Researcher: The surface to be covered on Cell division control protein 53 (Cdc53), the yeast cullin, is mostly helical, with a few residues from strands and loops at its edge. It is a mixed patch: greasy side chains in the middle, several basic ones, and an acidic one. The binder is an antibody Fv, and both chains are numbered sequentially from their first residue.

Target: GSNKRLTEDERIEKELNTERQIFLEACIVRIMKAKRNLPHTTLVNECIAQSHQRFNAKVSMVKRAIDSLIQKGYLQRGDDGESYAYLA

Starting design: VH: EVQLLESGGGLVQPGGSLRLSCAASGFTLGDYEMSWVRQAPGKGLEWVSAISPLGGLIYYADSVKGRFTISRDNSKNTLYLQMNSLRAEDTAVYYCAKESHETDTLDFWGQGTLVTVSS VL: DIVMTQSPDSLAVSLGERATINCKSSQSLLLQVINKDFLAWYQQKPGQPPKLLIYWASTRASGVPDRFSGSGSGTDFTLTISSLQAEDVAVYYCQQSLLHPFTFGQGTKVEIK

Here is the predicted structure of the unmutated complex.
């Protein structure tokens, strides 16, 4: 992490990104609870599509949300290339 | 200024081990997916391994699975590659590279560190 | 794995002439929701690390001269150098970044004729 204090603009941007991260994580959980298993590109496509009315999500934001959910134990990698499975 | 500095390369016998380090400065390593890419002398680029920002997703090329371990220490702004059971075909320059948030491409590369596995 | 195939393996072109490099992927690189192909081109000069030239198939990275252009979509892509300069002697690689492992083409060596 950064050792420097954030400017006011940087603080506002960081808070917005945190809110967007939380939104994307919730979106991914909802999709994955319903689908149970999805390929990477399918999950990314669906998550971006569902978030469009709130903000234009970048692929990197969705990837970071997936990374976070795996660390939290909500998702795991599938065995067949780049895909994901929902964990109870 | 963004910098990536690889170290830990050298000469090693087949079956040996080496640990490569990549020290990052000028950016927060923990915000980015990081990759190792290698290039055997006179040959093309081969992607080796990648690790997600939080470490939840780790990927390896088939040629190194089970022998190499990628890791990161975000508090030290450093990326690692533990290489075990080294073979002659692992001889290469090993580059550390940063993935761009905007484009998902490797937009910054270190200068590389040479690993030579003598047969 | 997505296999990336470049042609030709080497290319000799006179100064000021056009150089064309082709890259084919074994499956589509298009991410439909954002309408972008996850295809990049890199330049590697002797003794140097690779440098990003083109991303999303056709967008020049910052600082890349206008003579470099990328085109194509789906599985077929082209890098064009419209007027070859001496400093463009290098090996050029395409790479896909849609799915891990992020695979490279075998490279195309460009030389002055």
């Amino acid at each position: 992490g950064s050792n420097k204090r954030l400017t006011e603009d940087e603080r506002i941007e960081k808070e917005l990104n945190t809110e967007r991260q939380i939104f994307l994580e919730a979106c991914i959980v909802r999709i994955m609870k319903a689908k149970r298993n999805l390929p990477h590109t399918t999950l990314v496509n669906e998550c971006i599509a569902q978030s469009h009315q709130r903000f234009n999500a970048k692929v990197s934001m969705v990837k970071r949300a997936i990374d976070s959910l795996i660390q939290k134990g909500y998702l795991q990698r599938g065995d067949d290339g780049e895909s994901y499975a929902y964990l109870a | 200024e963004v910098q990536l500095l690889e170290s830990g390369g050298g000469l090693v016998q087949p079956g040996g081990s080496l640990r490569l380090s990549c020290a990052a400065s000028g950016f927060t390593l923990g915000d980015y997916e990081m990759s190792w890419v290698r290039q055997a002398p006179g040959k093309g680029l081969e992607w080796v391994s990648a690790i997600s920002p939080l470490g939840g997703l780790i990927y390896y090329a088939d040629s190194v699975k089970g022998r190499f371990t990628i890791s990161r220490d975000n508090s030290k702004n450093t990326l690692y590659l533990q290489m075990n059971s080294l073979r002659a075909e692992d001889t290469a320059v090993y580059y550390c590279a940063k993935e761009s948030h905007e484009t998902d491409t490797l937009d910054f590369w270190g200068q590389g560190t040479l690993v030579t596995v003598s047969s | 794995d997505i296999v990336m195939t470049q042609s030709p393996d080497s290319l000799a072109v006179s100064l000021g002439e056009r150089a064309t490099i082709n890259c084919k992927s074994s499956q589509s690189l298009l991410l439909q929701v954002i309408n972008k192909d996850f295809l990049a081109w890199y330049q590697q000069k002797p003794g140097q690390p690779p440098k990003l030239l083109i991303y999303w198939a056709s967008t020049r990275a910052s600082g890349v001269p206008d003579r470099f252009s990328g085109s194509g979509s789906g599985t077929d892509f082209t890098l064009t150098i419209s007027s070859l300069q001496a400093e463009d002697v290098a090996v050029y690689y395409c790479q896909q970044s849609l799915l891990h492992p992020f695979t490279f083409g075998q490279g195309t060596k460009v030389e002055i004729k």

How does the antibody sit on that patch?

Modeller: The second heavy-chain CDR loop lies along Asp67, Ser68, Ile70, Gln71 and Arg77 of the target. The third heavy-chain loop faces Val59, Ser60, Lys63 and Arg64. The light chain covers His40, Thr41, Asn45, Ile48 and Ala49, mostly with greasy side chains. All the effects on binding discussed here, like the structures themselves, are computed by a prediction model and have not been measured at the bench, so whether any design really binds is unknown.

Researcher: Start with heavy-chain H101N, in the third CDR loop. His101 hydrogen-bonds to target Ser60 through its backbone and also to Arg64. What happens when asparagine takes its place?

Modeller: The modelled interface improves, and this variant becomes the best design so far. Asn101 keeps the backbone hydrogen bond to Ser60 and now rests against that residue, while the bond to Arg64 goes. Nearby, heavy-chain Glu102 gains contact with Lys58, though Gly55 loses its backbone bond to Gln71. One plausible reason is that asparagine is neutral, whereas histidine can carry positive charge, which is unhelpful beside Arg64.

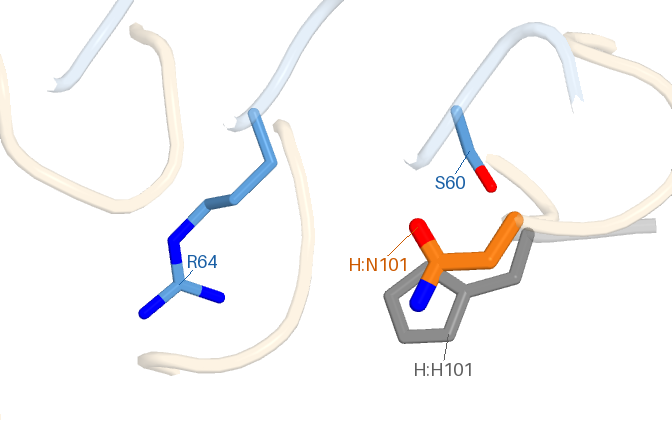
Heavy-chain H101N near target Ser60 and Arg64, with the old side chain in gray, the new one in orange and the target's residues in blue. Throughout, dashed lines are the polar contacts of just the one model drawn; the text follows the consensus of the predictions, so the two can differ.

Researcher: In the same loop, heavy-chain Asp104 touches Val59 and forms a salt bridge with Lys63. What does D104T do?

Modeller: Predicted binding is about the same, so the best design so far stands. Thr104 still touches Val59 but cannot pair with Lys63, having no charge. Heavy-chain Glu99 also forms a salt bridge with Lys63 in the starting design, which may soften the loss.

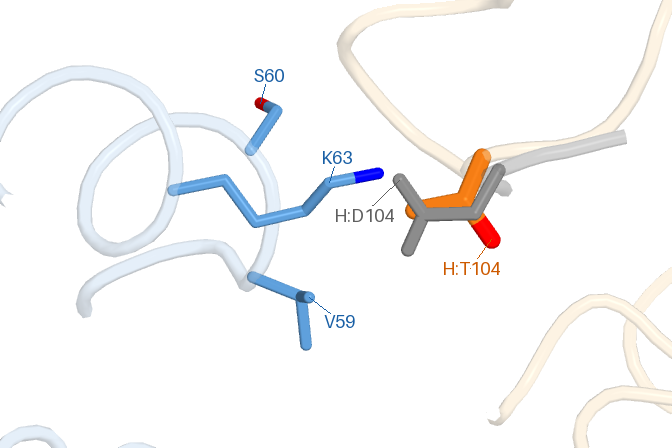
Heavy-chain D104T near target Val59, Ser60 and Lys63.

Researcher: Now the light chain. Phe38, in the first CDR loop, leans on Val59. How does F38W fare?

Modeller: It is predicted to bind much more weakly, and is not kept. Trp38 still meets Val59, but light-chain Ile34 loses its contact with Ile48; heavy-chain Leu57 picks up Tyr84. The larger ring system may be too bulky here, pushing its neighbour away from the helix.

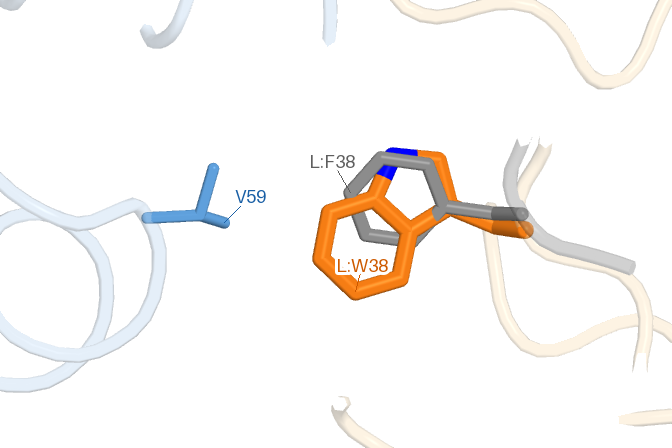
Light-chain F38W near target Val59.

Researcher: Heavy-chain Leu54 is in the second CDR loop. Its backbone hydrogen-bonds to Asp67 and Gln71, and its side chain covers Asp67 and Ser68. What about L54H?

Modeller: The modelled interface deteriorates badly, so leucine stays. The model cannot place His54 with any confidence, which leaves its contacts uncertain. Histidine's polar ring is probably a poor substitute for a compact, greasy side chain.

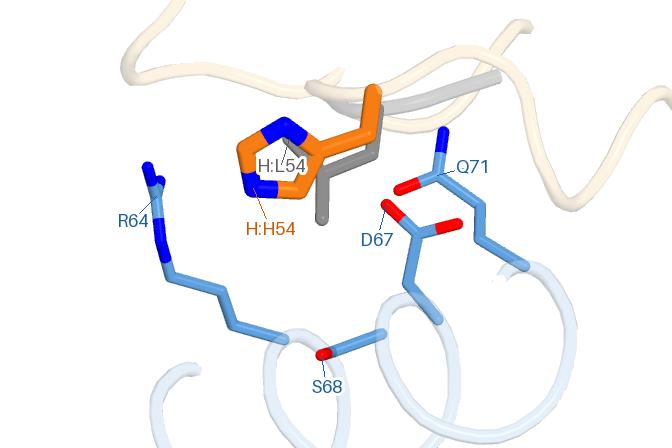
Heavy-chain L54H near target Arg64, Asp67, Ser68 and Gln71.

Researcher: Light-chain Leu98, in the third CDR loop, sits against Thr41. Does L98V, a small trim, change much?

Modeller: A large predicted loss follows, and the replacement is dropped. Val98 holds no lasting contact with the target. Elsewhere, heavy-chain Pro53 comes away from Arg64 and light-chain Val33 loses its backbone bond to Asn45, while heavy-chain Asp31 gains a backbone bond to Arg64 and Leu57 reaches Tyr84. Valine is shorter than leucine, and probably falls short of Thr41.

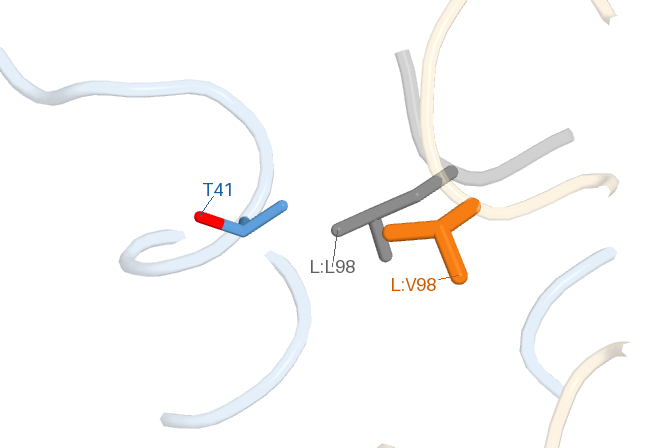
Light-chain L98V near target Thr41.

Researcher: Back to heavy-chain Leu54, with its backbone bonds to Asp67 and Gln71 and its side chain over Asp67 and Ser68. What does L54T give?

Modeller: Predicted binding is far weaker, and the best design so far is unchanged. As with histidine, the new side chain has no trustworthy position in the model. Threonine is smaller and more polar than leucine, so it likely offers less greasy surface.

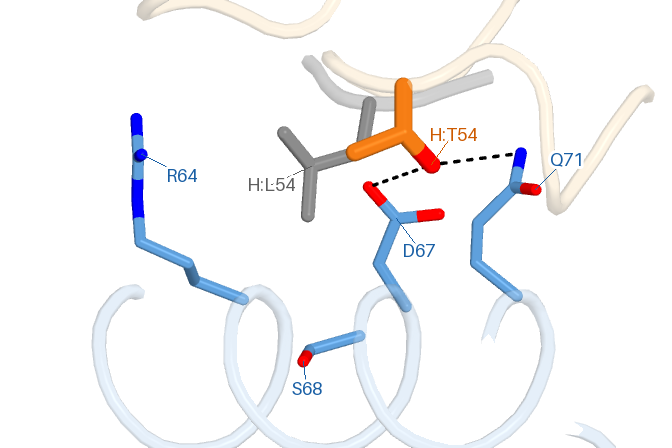
Heavy-chain L54T near target Arg64, Asp67, Ser68 and Gln71.

Researcher: Light-chain Leu31, in the first CDR loop, rests on Asn45. And L31F?

Modeller: This variant is predicted to bind much more weakly, so Leu31 remains. Phe31 is not placed reliably, and its contacts can't be read. Its rigid ring is larger than leucine's side chain and may not fit the space beside Asn45.

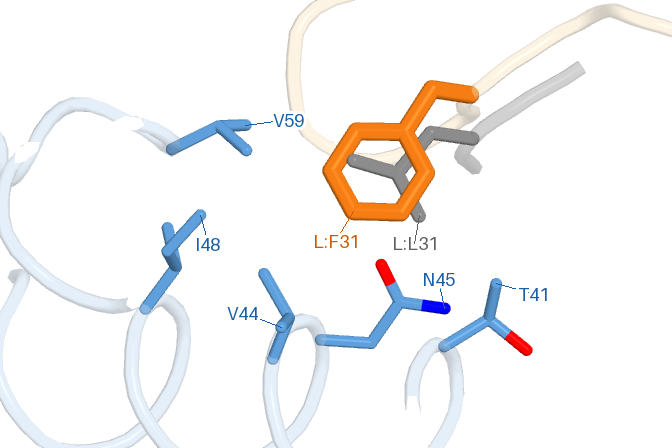
Light-chain L31F near target Thr41, Val44, Asn45, Ile48 and Val59.

Researcher: One more at heavy-chain Leu54, same contacts as before: L54W, which is greasy but much larger.

Modeller: There is a predicted loss, plain but not as severe as with histidine or threonine, and leucine is retained. Trp54 keeps both backbone bonds and the contacts with Asp67 and Ser68, and adds Arg64. In exchange, heavy-chain Pro53 loses Arg64 and light-chain Leu99 loses Glu82. Size is the likely problem, with the big ring taking a neighbour's place.

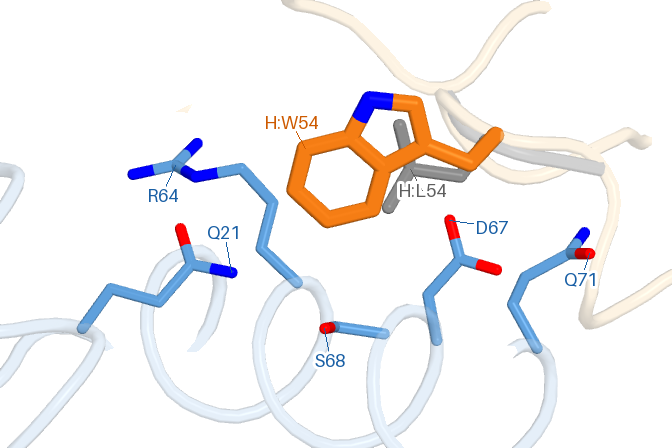
Heavy-chain L54W near target Gln21, Arg64, Asp67, Ser68 and Gln71.

Researcher: Heavy-chain Ile58, near the end of the second CDR loop, offers a backbone hydrogen bond to Arg77. What does I58W do?

Modeller: The modelled interface deteriorates, and the variant is set aside. The backbone bond to Arg77 survives, so the trouble seems to lie elsewhere: heavy-chain Pro53 loses Arg64, and light-chain Val33 loses its backbone bond to Asn45. Heavy-chain Gly30 gains a backbone bond to Arg64, and Leu57 meets Tyr84. Tryptophan's bulk may shift the loop.

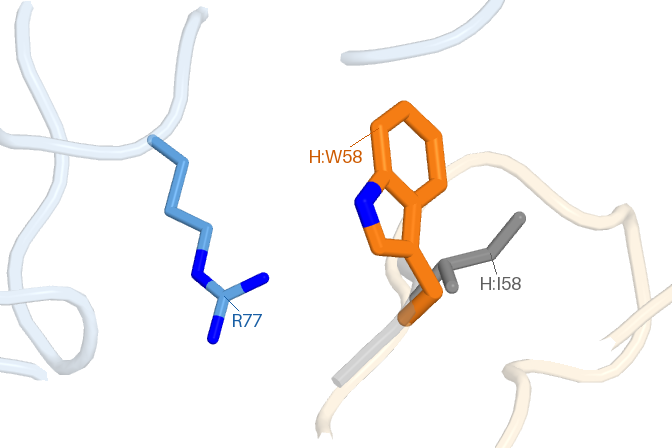
Heavy-chain I58W near target Arg77.

Researcher: Next, three replacements together: heavy-chain P53G and Y59V, with light-chain V33I. Pro53 touches Arg64, and Tyr59 lies against Arg77. Val33 bonds to Asn45 through its backbone and covers Asn45, Ile48 and Ala49.

Modeller: Together they bring a large predicted loss, and none is carried forward. Gly53 gives up Arg64 for a backbone bond to Asp67, Val59 of the heavy chain still touches Arg77, and Ile33 loses both its backbone bond and Ala49. Light-chain Leu31, Ile34 and Leu99 also lose contacts, while heavy-chain Gly30 gains a backbone bond to Arg64. Less side-chain contact overall may explain the result, but the share of each replacement is unknown.

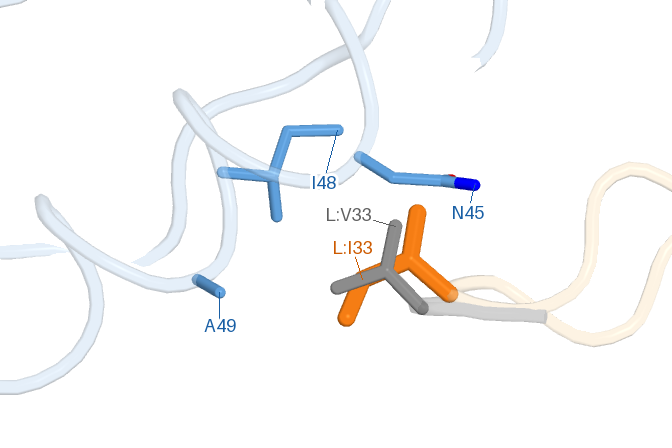
Light-chain V33I near target Asn45, Ile48 and Ala49.

Researcher: Light-chain Leu99, in the third CDR loop, touches His40, Thr41 and Glu82. With an acid so close, what does L99K do?

Modeller: Predicted binding is far weaker, so leucine stays. Lys99 touches only Thr41, and no salt bridge to Glu82 appears. Light-chain Leu31 also leaves Asn45, although heavy-chain Asp31 gains a salt bridge with Arg64 and Leu57 reaches Tyr84. A charged side chain probably gives up greasy contact here without earning a partner.

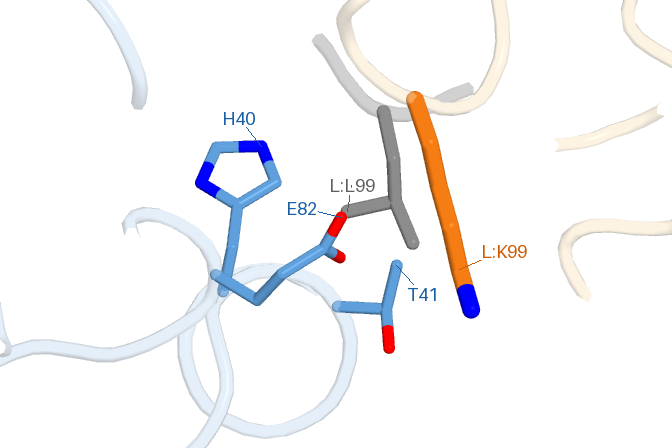
Light-chain L99K near target His40, Thr41 and Glu82.

Researcher: Heavy-chain Ser52, in the second CDR loop, hydrogen-bonds to Asp67 and rests against it. What follows from S52G, which removes the side chain?

Modeller: A predicted gain, and a new best design so far. Gly52 itself has almost no contact with Asp67. Instead, heavy-chain Leu57 forms a backbone bond to Asp67 and touches both Asp67 and Ile66, while light-chain Leu99 loses Glu82. The smaller residue may make room for Leu57 to come closer.

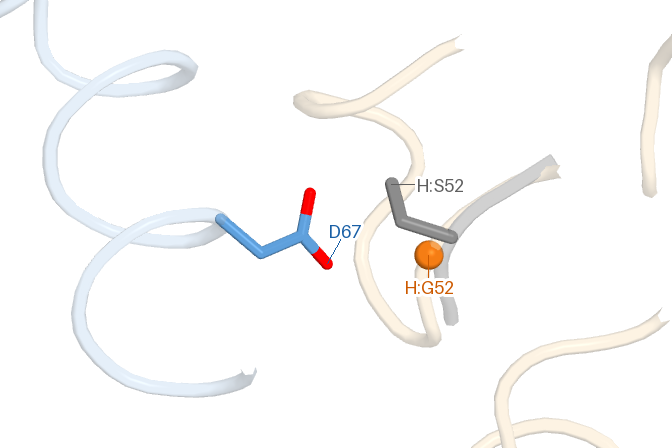
Heavy-chain S52G near target Asp67.

Researcher: On that design, heavy-chain Gly56 makes a backbone hydrogen bond to Asp67. What does G56A add?

Modeller: Nothing clear: predicted binding is about level, and the replacement isn't adopted. Ala56 keeps the backbone bond and touches Ile70 and Gln71, and heavy-chain Tyr59 gains a hydrogen bond to Tyr84. But light-chain Leu31 leaves Asn45, and Val33 loses its backbone bond there. The gains and losses may simply offset each other.

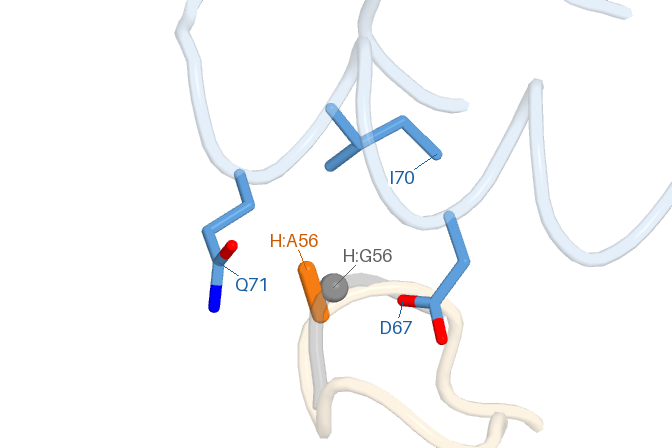
Heavy-chain G56A near target Asp67, Ile70 and Gln71.

Researcher: Then G56A again, joined by heavy-chain T103N and light-chain F102R. Gly56 has that backbone bond to Asp67, Thr103 has no steady contact, and Phe102 only grazes Lys63.

Modeller: This variant is predicted to bind more tightly, and all three replacements are carried forward. Ala56 keeps its backbone bond and touches Asp67, Ile70 and Gln71, and Tyr59 again bonds to Tyr84. Asn103 still has no steady contact. Arg102 sits near Lys63, a pairing of like charges that should not help. Since G56A alone changes little, the gain needs one or both of the others, but the contacts don't show how.

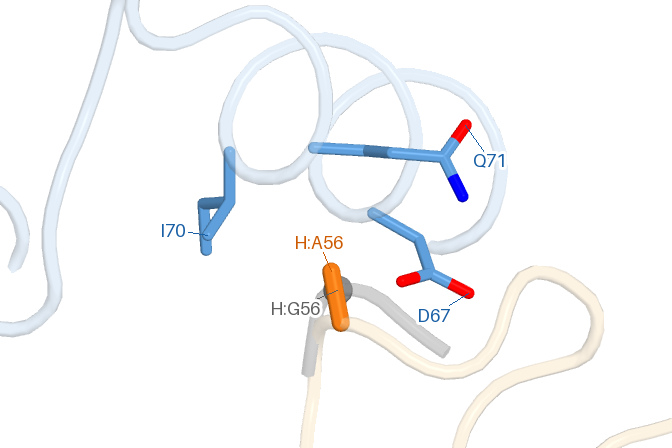
Heavy-chain G56A, in the variant that also has T103N and light-chain F102R, near target Asp67, Ile70 and Gln71.

Researcher: Light-chain Gln32, in the first CDR loop, has only a faint contact with Asn45. What about Q32R?

Modeller: Predicted binding holds roughly steady, so the best design so far keeps Gln32. Arg32 finds no stable contact, and light-chain Leu31, Val33 and Leu98 each lose one. Why those losses cost so little is not clear from the contacts.

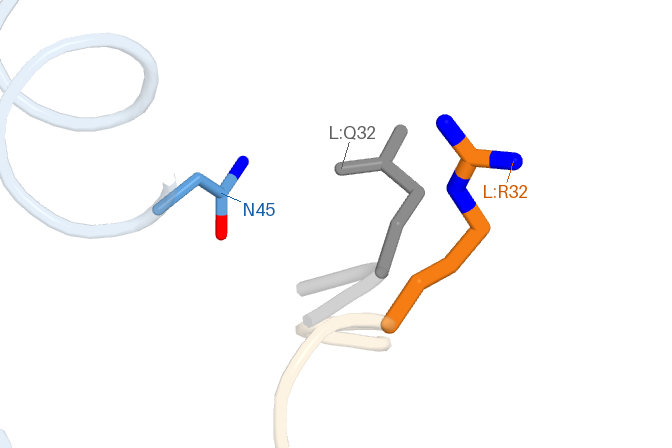
Light-chain Q32R near target Asn45.

Researcher: Which design comes out on top, and how does it compare with the start?

Modeller: It is the variant carrying heavy-chain S52G, G56A, H101N and T103N with light-chain F102R. Its predicted binding is far stronger than the starting design's.

Final design: VH: EVQLLESGGGLVQPGGSLRLSCAASGFTLGDYEMSWVRQAPGKGLEWVSAIGPLGALIYYADSVKGRFTISRDNSKNTLYLQMNSLRAEDTAVYYCAKESNENDTLDFWGQGTLVTVSS VL: DIVMTQSPDSLAVSLGERATINCKSSQSLLLQVINKDFLAWYQQKPGQPPKLLIYWASTRASGVPDRFSGSGSGTDFTLTISSLQAEDVAVYYCQQSLLHPRTFGQGTKVEIK

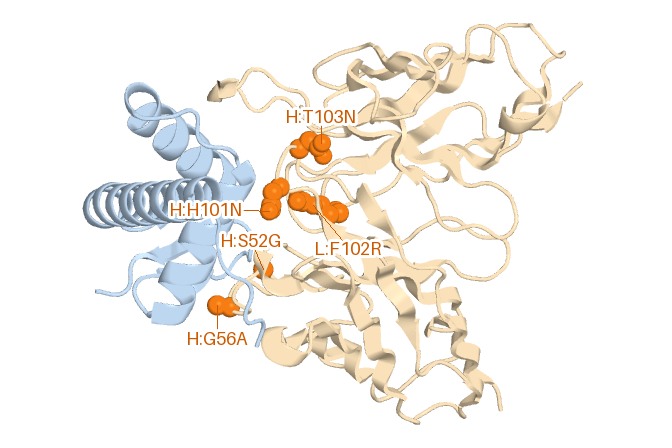
The whole final complex, with the target in pale blue, the binder in pale orange and the side chains that differ from the start as orange spheres.

Researcher: So what does this target want from a binder?

Modeller: The predictions favor medium-sized, greasy side chains at the core. Heavy-chain position 54 wants leucine: polar histidine and threonine do much worse, and oversized tryptophan also loses. Light-chain Leu31, Leu98 and Leu99 and Phe38 each beat the one alternative tried alone, so trimming, enlarging or charging them looks risky. Heavy-chain Ile58 is likewise preferred to tryptophan.

Near Asp67, small is better at heavy-chain position 52, where glycine beats serine even though a hydrogen bond is lost. At position 101, beside Ser60 and Arg64, asparagine is favored over histidine. Acids suit the basic side: in the final model, heavy-chain Glu33, Glu99 and Asp104 pair with Lys63, and Glu102 with Lys58. Still, Asp104 can become threonine at little predicted cost, so no single pairing there should be assumed essential.

Some questions stay open. Light-chain position 32 tolerates arginine without benefit. The separate roles of heavy-chain Pro53 and Tyr59 and light-chain Val33 are unresolved, as are those of Asn103 and Arg102, whose gain comes only in combination.